# Remodelling a nanobody interface on a DUF7683 domain

Target, DUF7683 domain-containing protein from Pleionea mediterranea: MIDMEFKVRRYISEFSEETDELIAEYDLGSFELKEFQIEFGEPNSESPMFDCYPIKECNVEFLAKYLEKEPEWDFVHKAYFLEAHAI

Starting nanobody, numbered sequentially along the chain: QVQLQESGGGLVQAGGSLRLSCAVSGSSFTIIYMDWYRQAPGKQRELVASLTGLGGTYYADSVKGRFTITRDNAKNTVYLQMNSLKPEDTAVYYCHARVRYRRELFILEDYWGQGTQVTVSS

Computed backbone of the complex, before any changes:
Amino acid sequence: MIDMEFKVRRYISEFSEETDELIAEYDLGSFELKEFQIEFGEPNSESPMFDCYPIKECNVEFLAKYLEKEPEWDFVHKAYFLEAHAI
Amino acid sequence: QVQLQESGGGLVQAGGSLRLSCAVSGSSFTIIYMDWYRQAPGKQRELVASLTGLGGTYYADSVKGRFTITRDNAKNTVYLQMNSLKPEDTAVYYCHARVRYRRELFILEDYWGQGTQVTVSS
């Protein structure tokens, strides 16, 4: 079985709440589909989580386990999303 | 709504070059990433090149070193420079964009162009 992670870039996008501009992207160093489905409330167990998932303060501790470089979280001035890009 | 318009396809001899363009039009959107795909007759559509939101690039192994994806933000246009073309590159080439509208940051939409034919003769 080819591992689905081979062909999918998983990352956190960081946007400015003031300008709606993309400021930064933070690649995940690892990814565990089932754990992420639970954390982000994905009801379809067969979903590869290819949609955009808003990140909230309660997700920060979970995400820290999968990031090599963590954002300087600022939920007042920034918005963060878990995203996927087939590459 | 967003619309993608490809251009630049055509007939070229092996070893030649073509530059594909994908003009992106519409209002009040942010492009998250853009890709070029291709589909040869009887085959599945395959990723050729990708451009990330911050300018990173990815290429399929079959085109590395020969194809280059770039973006002109002023023209809102993405290009695929295709050099050293081979008959195996013959396909319809599709531009793809994933976008976010400014008012709804967590809603993403995918848009595809109509495709442009590239034919490489031996």

Every structure and every outcome described here is a computed prediction; none has been measured in an assay.

## CDR3 and the pocket-side loops: Phe106, Gly53, Asp35, Leu51, Tyr33

The first candidate, F106D, changes a residue in CDR3 of the binder. The calculation rates it about level with the starting design, which stays as the baseline. Phe106 rests against Pro54 and Phe81 of the target, and Asp106 is modelled against the same two residues. The salt bridge between the binder's Arg100 and the target's Glu83 disappears, yet the prediction hardly moves. Swapping a large aromatic for a small acid seems tolerable here, perhaps because contact with both neighbors survives.

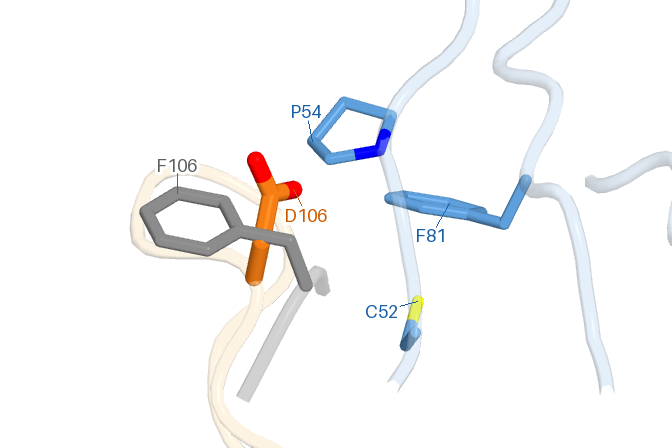
Close-up of F106D with the target's Cys52, Pro54 and Phe81; the old side chain is gray, the new one orange and the target's residues blue. Only one of the repeated predictions is pictured each time, with dashes for its possible hydrogen bonds; the discussion ignores those that don't recur across predictions.

G53Y places a tyrosine in CDR2 where the baseline has glycine. It is strongly disfavored by the calculation, and the baseline stays. Gly53 makes only slight contact with the target's Leu22 and Glu25. With Tyr53 the model settles on no dependable placement, so the new contacts cannot be read. The likeliest reason is size: a bulky ring arrives where there was no side chain at all.

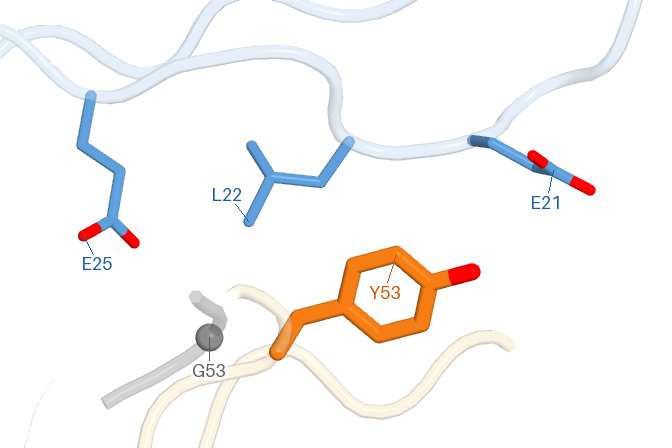
Close-up of G53Y with the target's Glu21, Leu22 and Glu25.

D35S concerns a CDR1 residue. The candidate is computed to be highly unfavorable, and the baseline is kept. Asp35 hydrogen-bonds to His85, which lies in a target strand. Serine is polar but shorter and uncharged, and no trustworthy pose comes with it. The loss of the acid's charge and reach toward His85 probably matters.

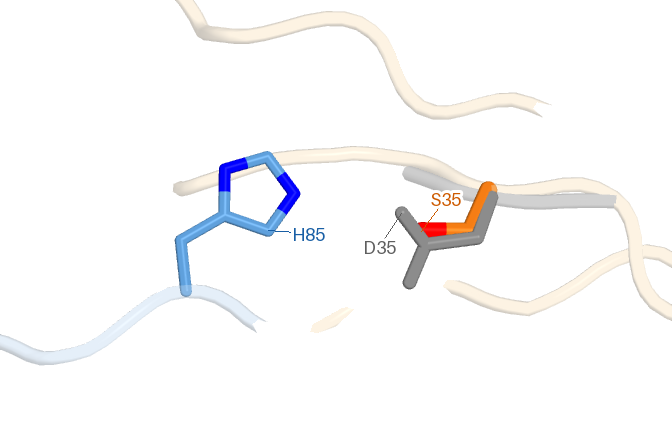
Close-up of D35S with the target's His85.

L51M exchanges one apolar CDR2 side chain for another. By the model it is neither more nor less likely to bind than the baseline, which remains in place. Leu51 only grazes the target's His85, and Met51 does the same. The two side chains are similar in size and both apolar, which fits the unchanged prediction.

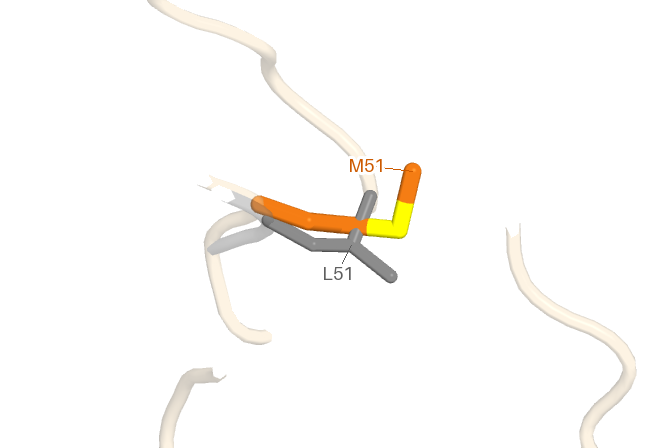
Close-up of L51M, where no target residue is close enough to be drawn.

Y33S shortens a CDR1 side chain. The model makes this candidate far less likely to bind, and the baseline carries on unchanged. Tyr33 lies against the target's His85, the same residue that Asp35 engages. Serine has no ring to cover that histidine, and the predicted complex loses its confidence. Removal of the aromatic surface is a plausible cause.

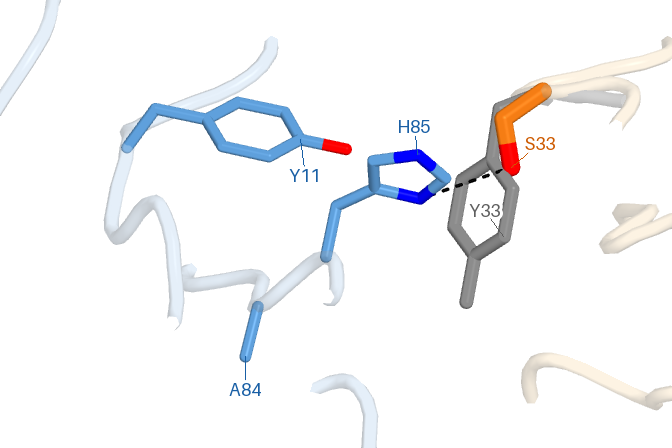
Close-up of Y33S with the target's Tyr11, Ala84 and His85.

## CDR2 beside the His85–Ile87 strand, and Arg102 of CDR3

G53R + R102I combines a CDR2 replacement with one in CDR3. Together they are heavily disfavored by the calculation, so neither is carried forward. In the baseline, Gly53 lightly meets Leu22 and Glu25, while Arg102 just reaches the target's Asp20. No reliable pose is available for the pair. Arg53 adds bulk, and Ile102 removes a positive charge near an acid; either could contribute, and this candidate cannot separate them.

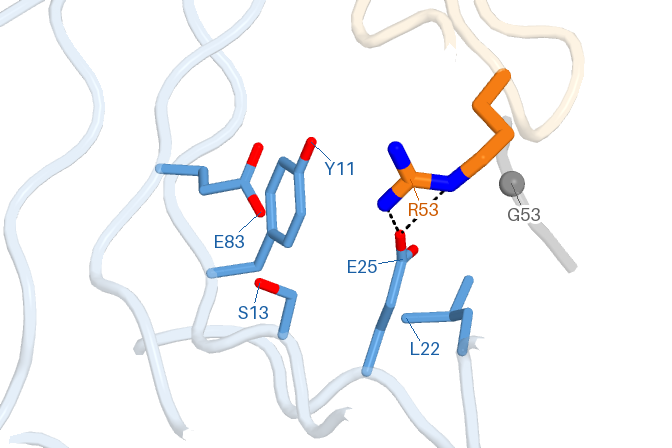
Close-up of G53R with the target's Tyr11, Ser13, Leu22, Glu25 and Glu83.

S50R alters the first part of CDR2. It is computed to be much less favorable than the baseline, which is retained. Ser50 is small and sits at the margin of contact with His85, Ala86 and Ile87 of the target. Arginine brings length and charge to a place bordered by the apolar Ala86 and Ile87, a probable mismatch. Its actual contacts are unknown, since the predicted arrangement is not dependable.

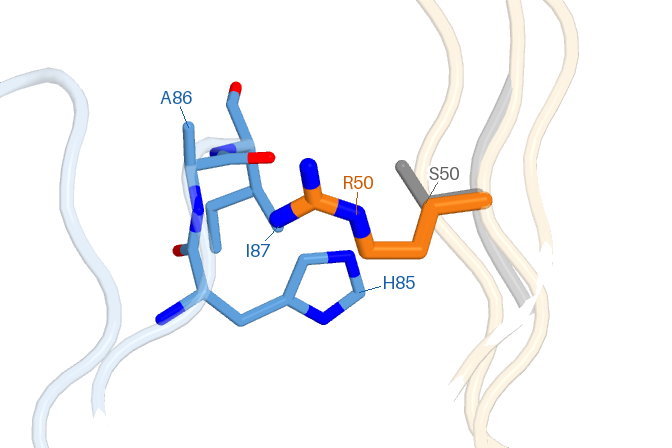
Close-up of S50R, with the variant laid onto the earlier design's pose, and the target's His85, Ala86 and Ile87.

S50V tries an apolar side chain at the same position. The calculation disfavors it plainly, though less severely than arginine, and the baseline holds. Val50 keeps its light contact with His85 and Ala86 but no longer meets Ile87. Nearby, framework Leu47 gains contact with Ala86, while the distant salt bridge from Arg100 to Glu83 is lost. An apolar character alone is evidently not enough here, and the missing Ile87 contact may be part of the reason.

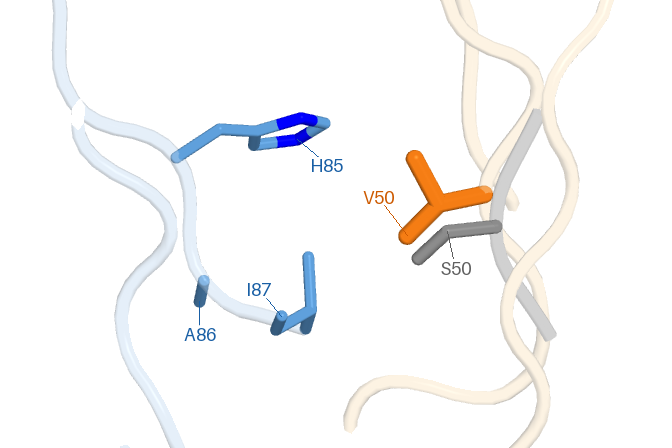
Close-up of S50V with the target's His85, Ala86 and Ile87.

R102Y puts an aromatic residue in CDR3 in place of arginine. The prediction is essentially a tie, and the baseline is not replaced. Where Arg102 merely brushes the target's Asp20, Tyr102 lies firmly against it, and Arg100 picks up contact with Phe81. These added contacts bring no computed advantage. One possible reading is that the tyrosine's larger contact offsets the loss of a positive charge beside Asp20.

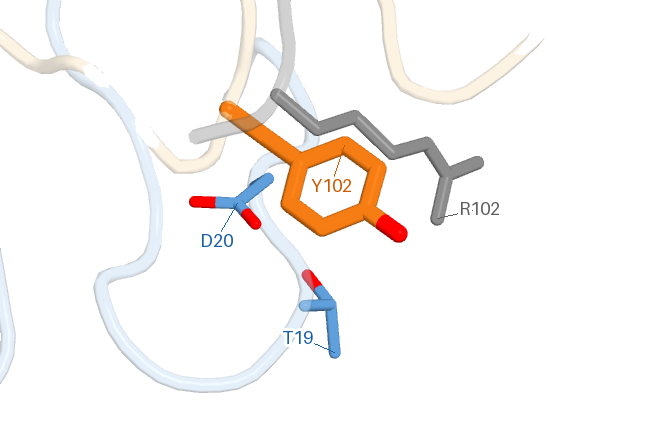
Close-up of R102Y with the target's Thr19 and Asp20.

L51N returns to the CDR2 leucine, this time with a polar amide. The model considers it far less likely to bind, and the baseline is unchanged. Leu51 has only its marginal touch on His85, and no confident placement exists for Asn51. Methionine was tolerated here, so the position appears to need an apolar side chain. So slight a target contact does not explain so large a loss.

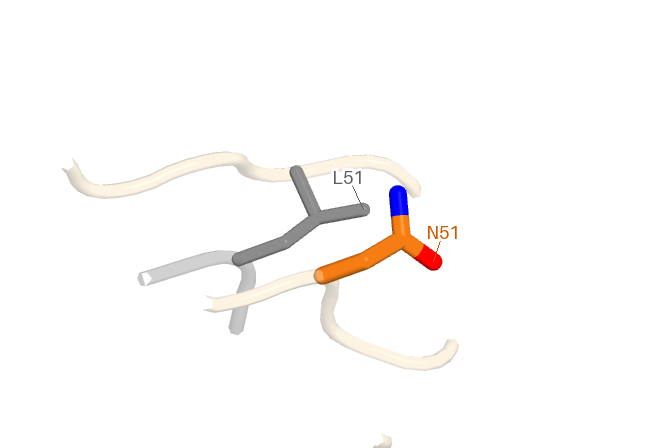
Close-up of L51N, where no target residue is close enough to be drawn.

## CDR1 and CDR3 around Phe15, Asp20 and Glu83

Y33E gives CDR1 an acidic side chain in place of tyrosine. It is computed to be very unfavorable, and the baseline stays. Tyr33's contact with His85 is again the one at stake, and again the model offers no pose to rely on. Serine and glutamate differ in size and charge, but both lack the aromatic ring, which is the simplest shared explanation.

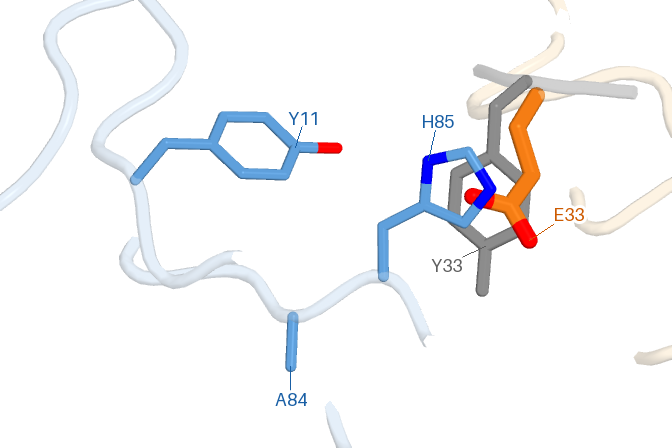
Close-up of Y33E, with the variant laid onto the earlier design's pose, and the target's Tyr11, Ala84 and His85.

R98N shortens a CDR3 side chain. The candidate is less likely to bind, by the model, and the baseline is kept. The side chain of Arg98 hydrogen-bonds to the backbone of Phe50, in a target loop; Asn98 holds no lasting contact with the target. The Arg100–Glu83 salt bridge goes too. Since F106D lost that same bridge at no clear cost, the shorter reach of asparagine is the likelier culprit.

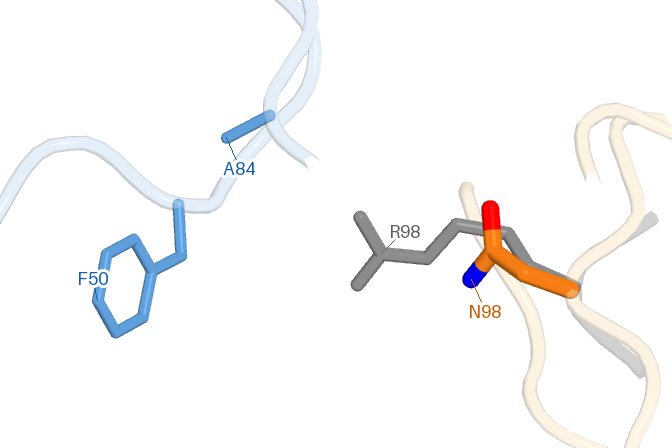
Close-up of R98N with the target's Phe50 and Ala84.

T30V + R100K pairs a CDR1 replacement with a CDR3 one. The pair is strongly favored by the calculation and becomes the new baseline. Thr30 has no stable target contact, whereas Val30 lightly meets Phe15 and Asp20. Arg100 lies against Phe15 and bridges to Glu83; Lys100 keeps both interactions and adds Phe81. Elsewhere, Leu54 reaches Ile23, Arg102 forms a salt bridge with Glu21, and Leu105 gains Phe15. The broader contact fits the large predicted gain, but how it divides between the two replacements is unresolved.

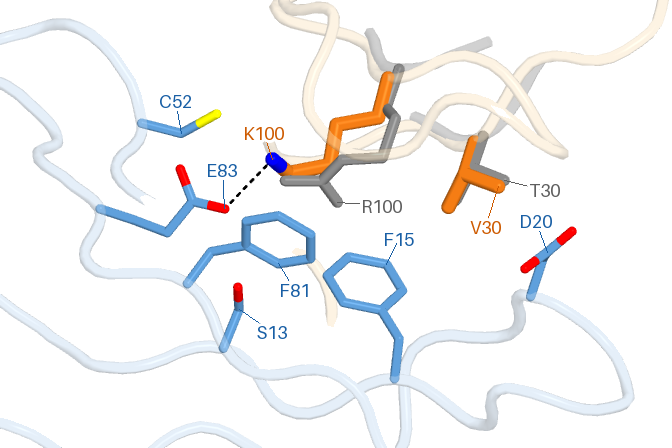
Close-up of R100K and T30V with the target's Ser13, Phe15, Asp20, Cys52, Phe81 and Glu83.

V30P revisits the CDR1 position just changed. This candidate is greatly disfavored by the calculation, so Val30 remains in the baseline. Val30 has only light contact with Phe15 and Asp20, and the model gives no secure pose for Pro30. Both side chains are apolar, so polarity is not the issue; proline's rigidity may disturb the loop. The contacts themselves do not account for the size of the drop.

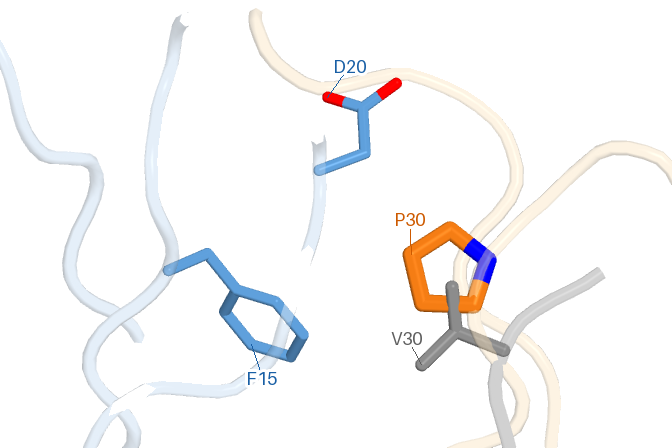
Close-up of V30P with the target's Phe15 and Asp20.

L105F enlarges an apolar CDR3 side chain. It is computed to be unfavorable, and the baseline stands. Leu105 lies against Phe15, Asp20 and Phe81 of the target, while Phe105 has no persistent contact with any target residue. Phenylalanine is also apolar but bulkier, so a problem of size is the natural inference.

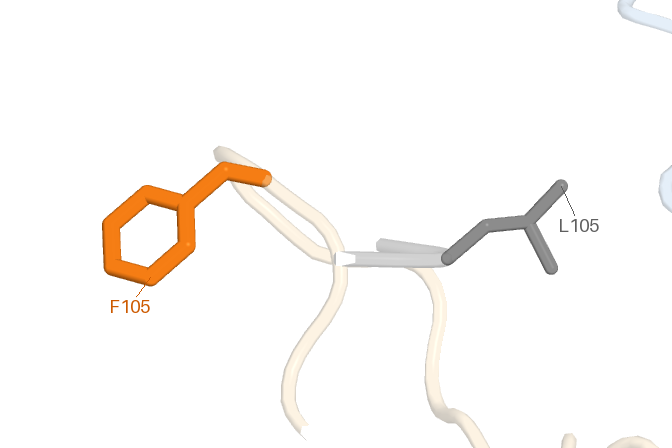
Close-up of L105F, with the old binder laid onto the new pose and no target residue close enough to be drawn.

## CDR2 at Ile87 and CDR1 at Phe15

S50P installs proline at the CDR2 position already tested with arginine and valine. The calculation favors it, and it becomes the new baseline. Ser50's slight contact with His85, Ala86 and Ile87 gives way to a closer one with Ile87. Leu47 gains Ala86 and Thr52 gains Arg9, while Leu54 gives up Ile23 and Tyr58 gives up Arg9. Compact, apolar proline suits Ile87, a contact that valine lacked, although valine was tried on the earlier baseline.

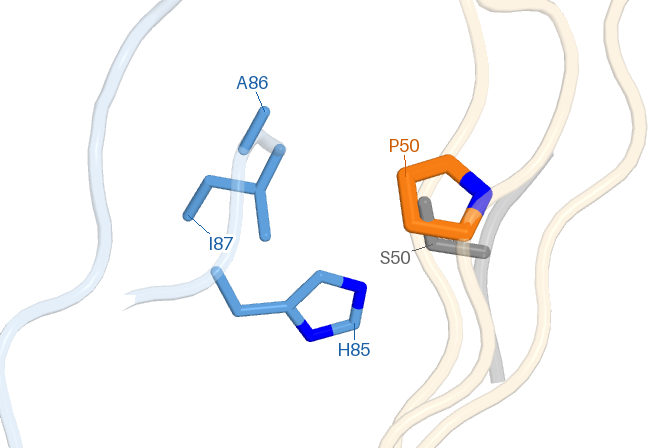
Close-up of S50P with the target's His85, Ala86 and Ile87.

I32L swaps two apolar isomers in CDR1. The model finds the leucine version more likely to bind, and it is adopted as the baseline. Ile32 lies against the target's Phe15, whereas Leu32 lies against Glu83. The side chains match in size and polarity and differ only in shape, so these contacts do not clearly explain the improvement.

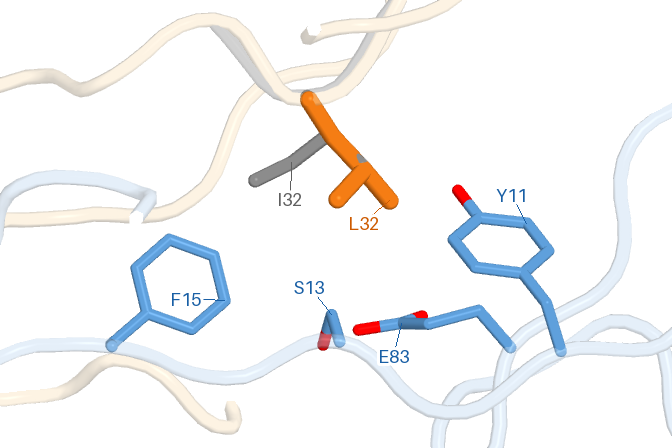
Close-up of I32L with the target's Tyr11, Ser13, Phe15 and Glu83.

The overall best design is this one, carrying T30V, I32L, S50P and R100K, and it is predicted to bind far better than the start: QVQLQESGGGLVQAGGSLRLSCAVSGSSFVILYMDWYRQAPGKQRELVAPLTGLGGTYYADSVKGRFTITRDNAKNTVYLQMNSLKPEDTAVYYCHARVKYRRELFILEDYWGQGTQVTVSS

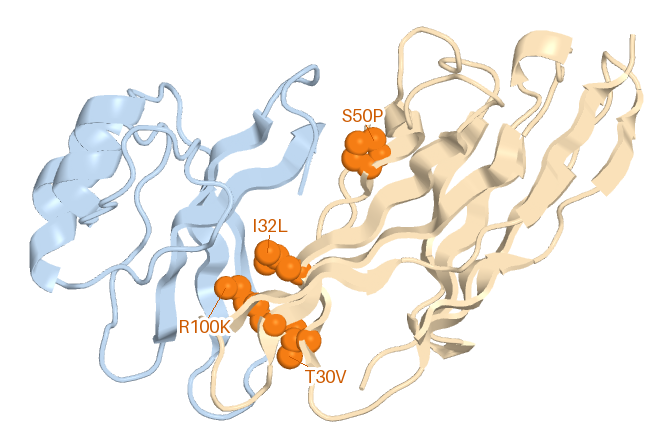
The whole final complex, with the target in pale blue, the binder in pale orange and the side chains that differ from the start as orange spheres.

## What this target wants from a binder

The predictions favor an aromatic residue at Tyr33 and an acid at Asp35, both meeting the target's His85. Serine fails badly at each, and glutamate also fails at 33. In CDR3, they favor a long side chain at Arg98 to reach the Phe50 backbone, and a long basic one at position 100 to pair with Glu83. Lysine appears in the better design, but its benefit is not separated from that of Val30.

Apolar contacts need the right size and shape. Leucine is preferred to phenylalanine at 105 and to isoleucine at 32. At 50, proline against Ile87 is favored, whereas arginine and valine are not. Position 51 accepts leucine or methionine but not asparagine, and position 30 does poorly with proline.

Glycine is best kept at 53: tyrosine is strongly disfavored there, and arginine fared no better, though only alongside R102I. Position 102, near the acidic Asp20 and Glu21, tolerates arginine or tyrosine in the starting design; isoleucine remains untested alone. Position 106 looks permissive, since phenylalanine and aspartate come out nearly equal.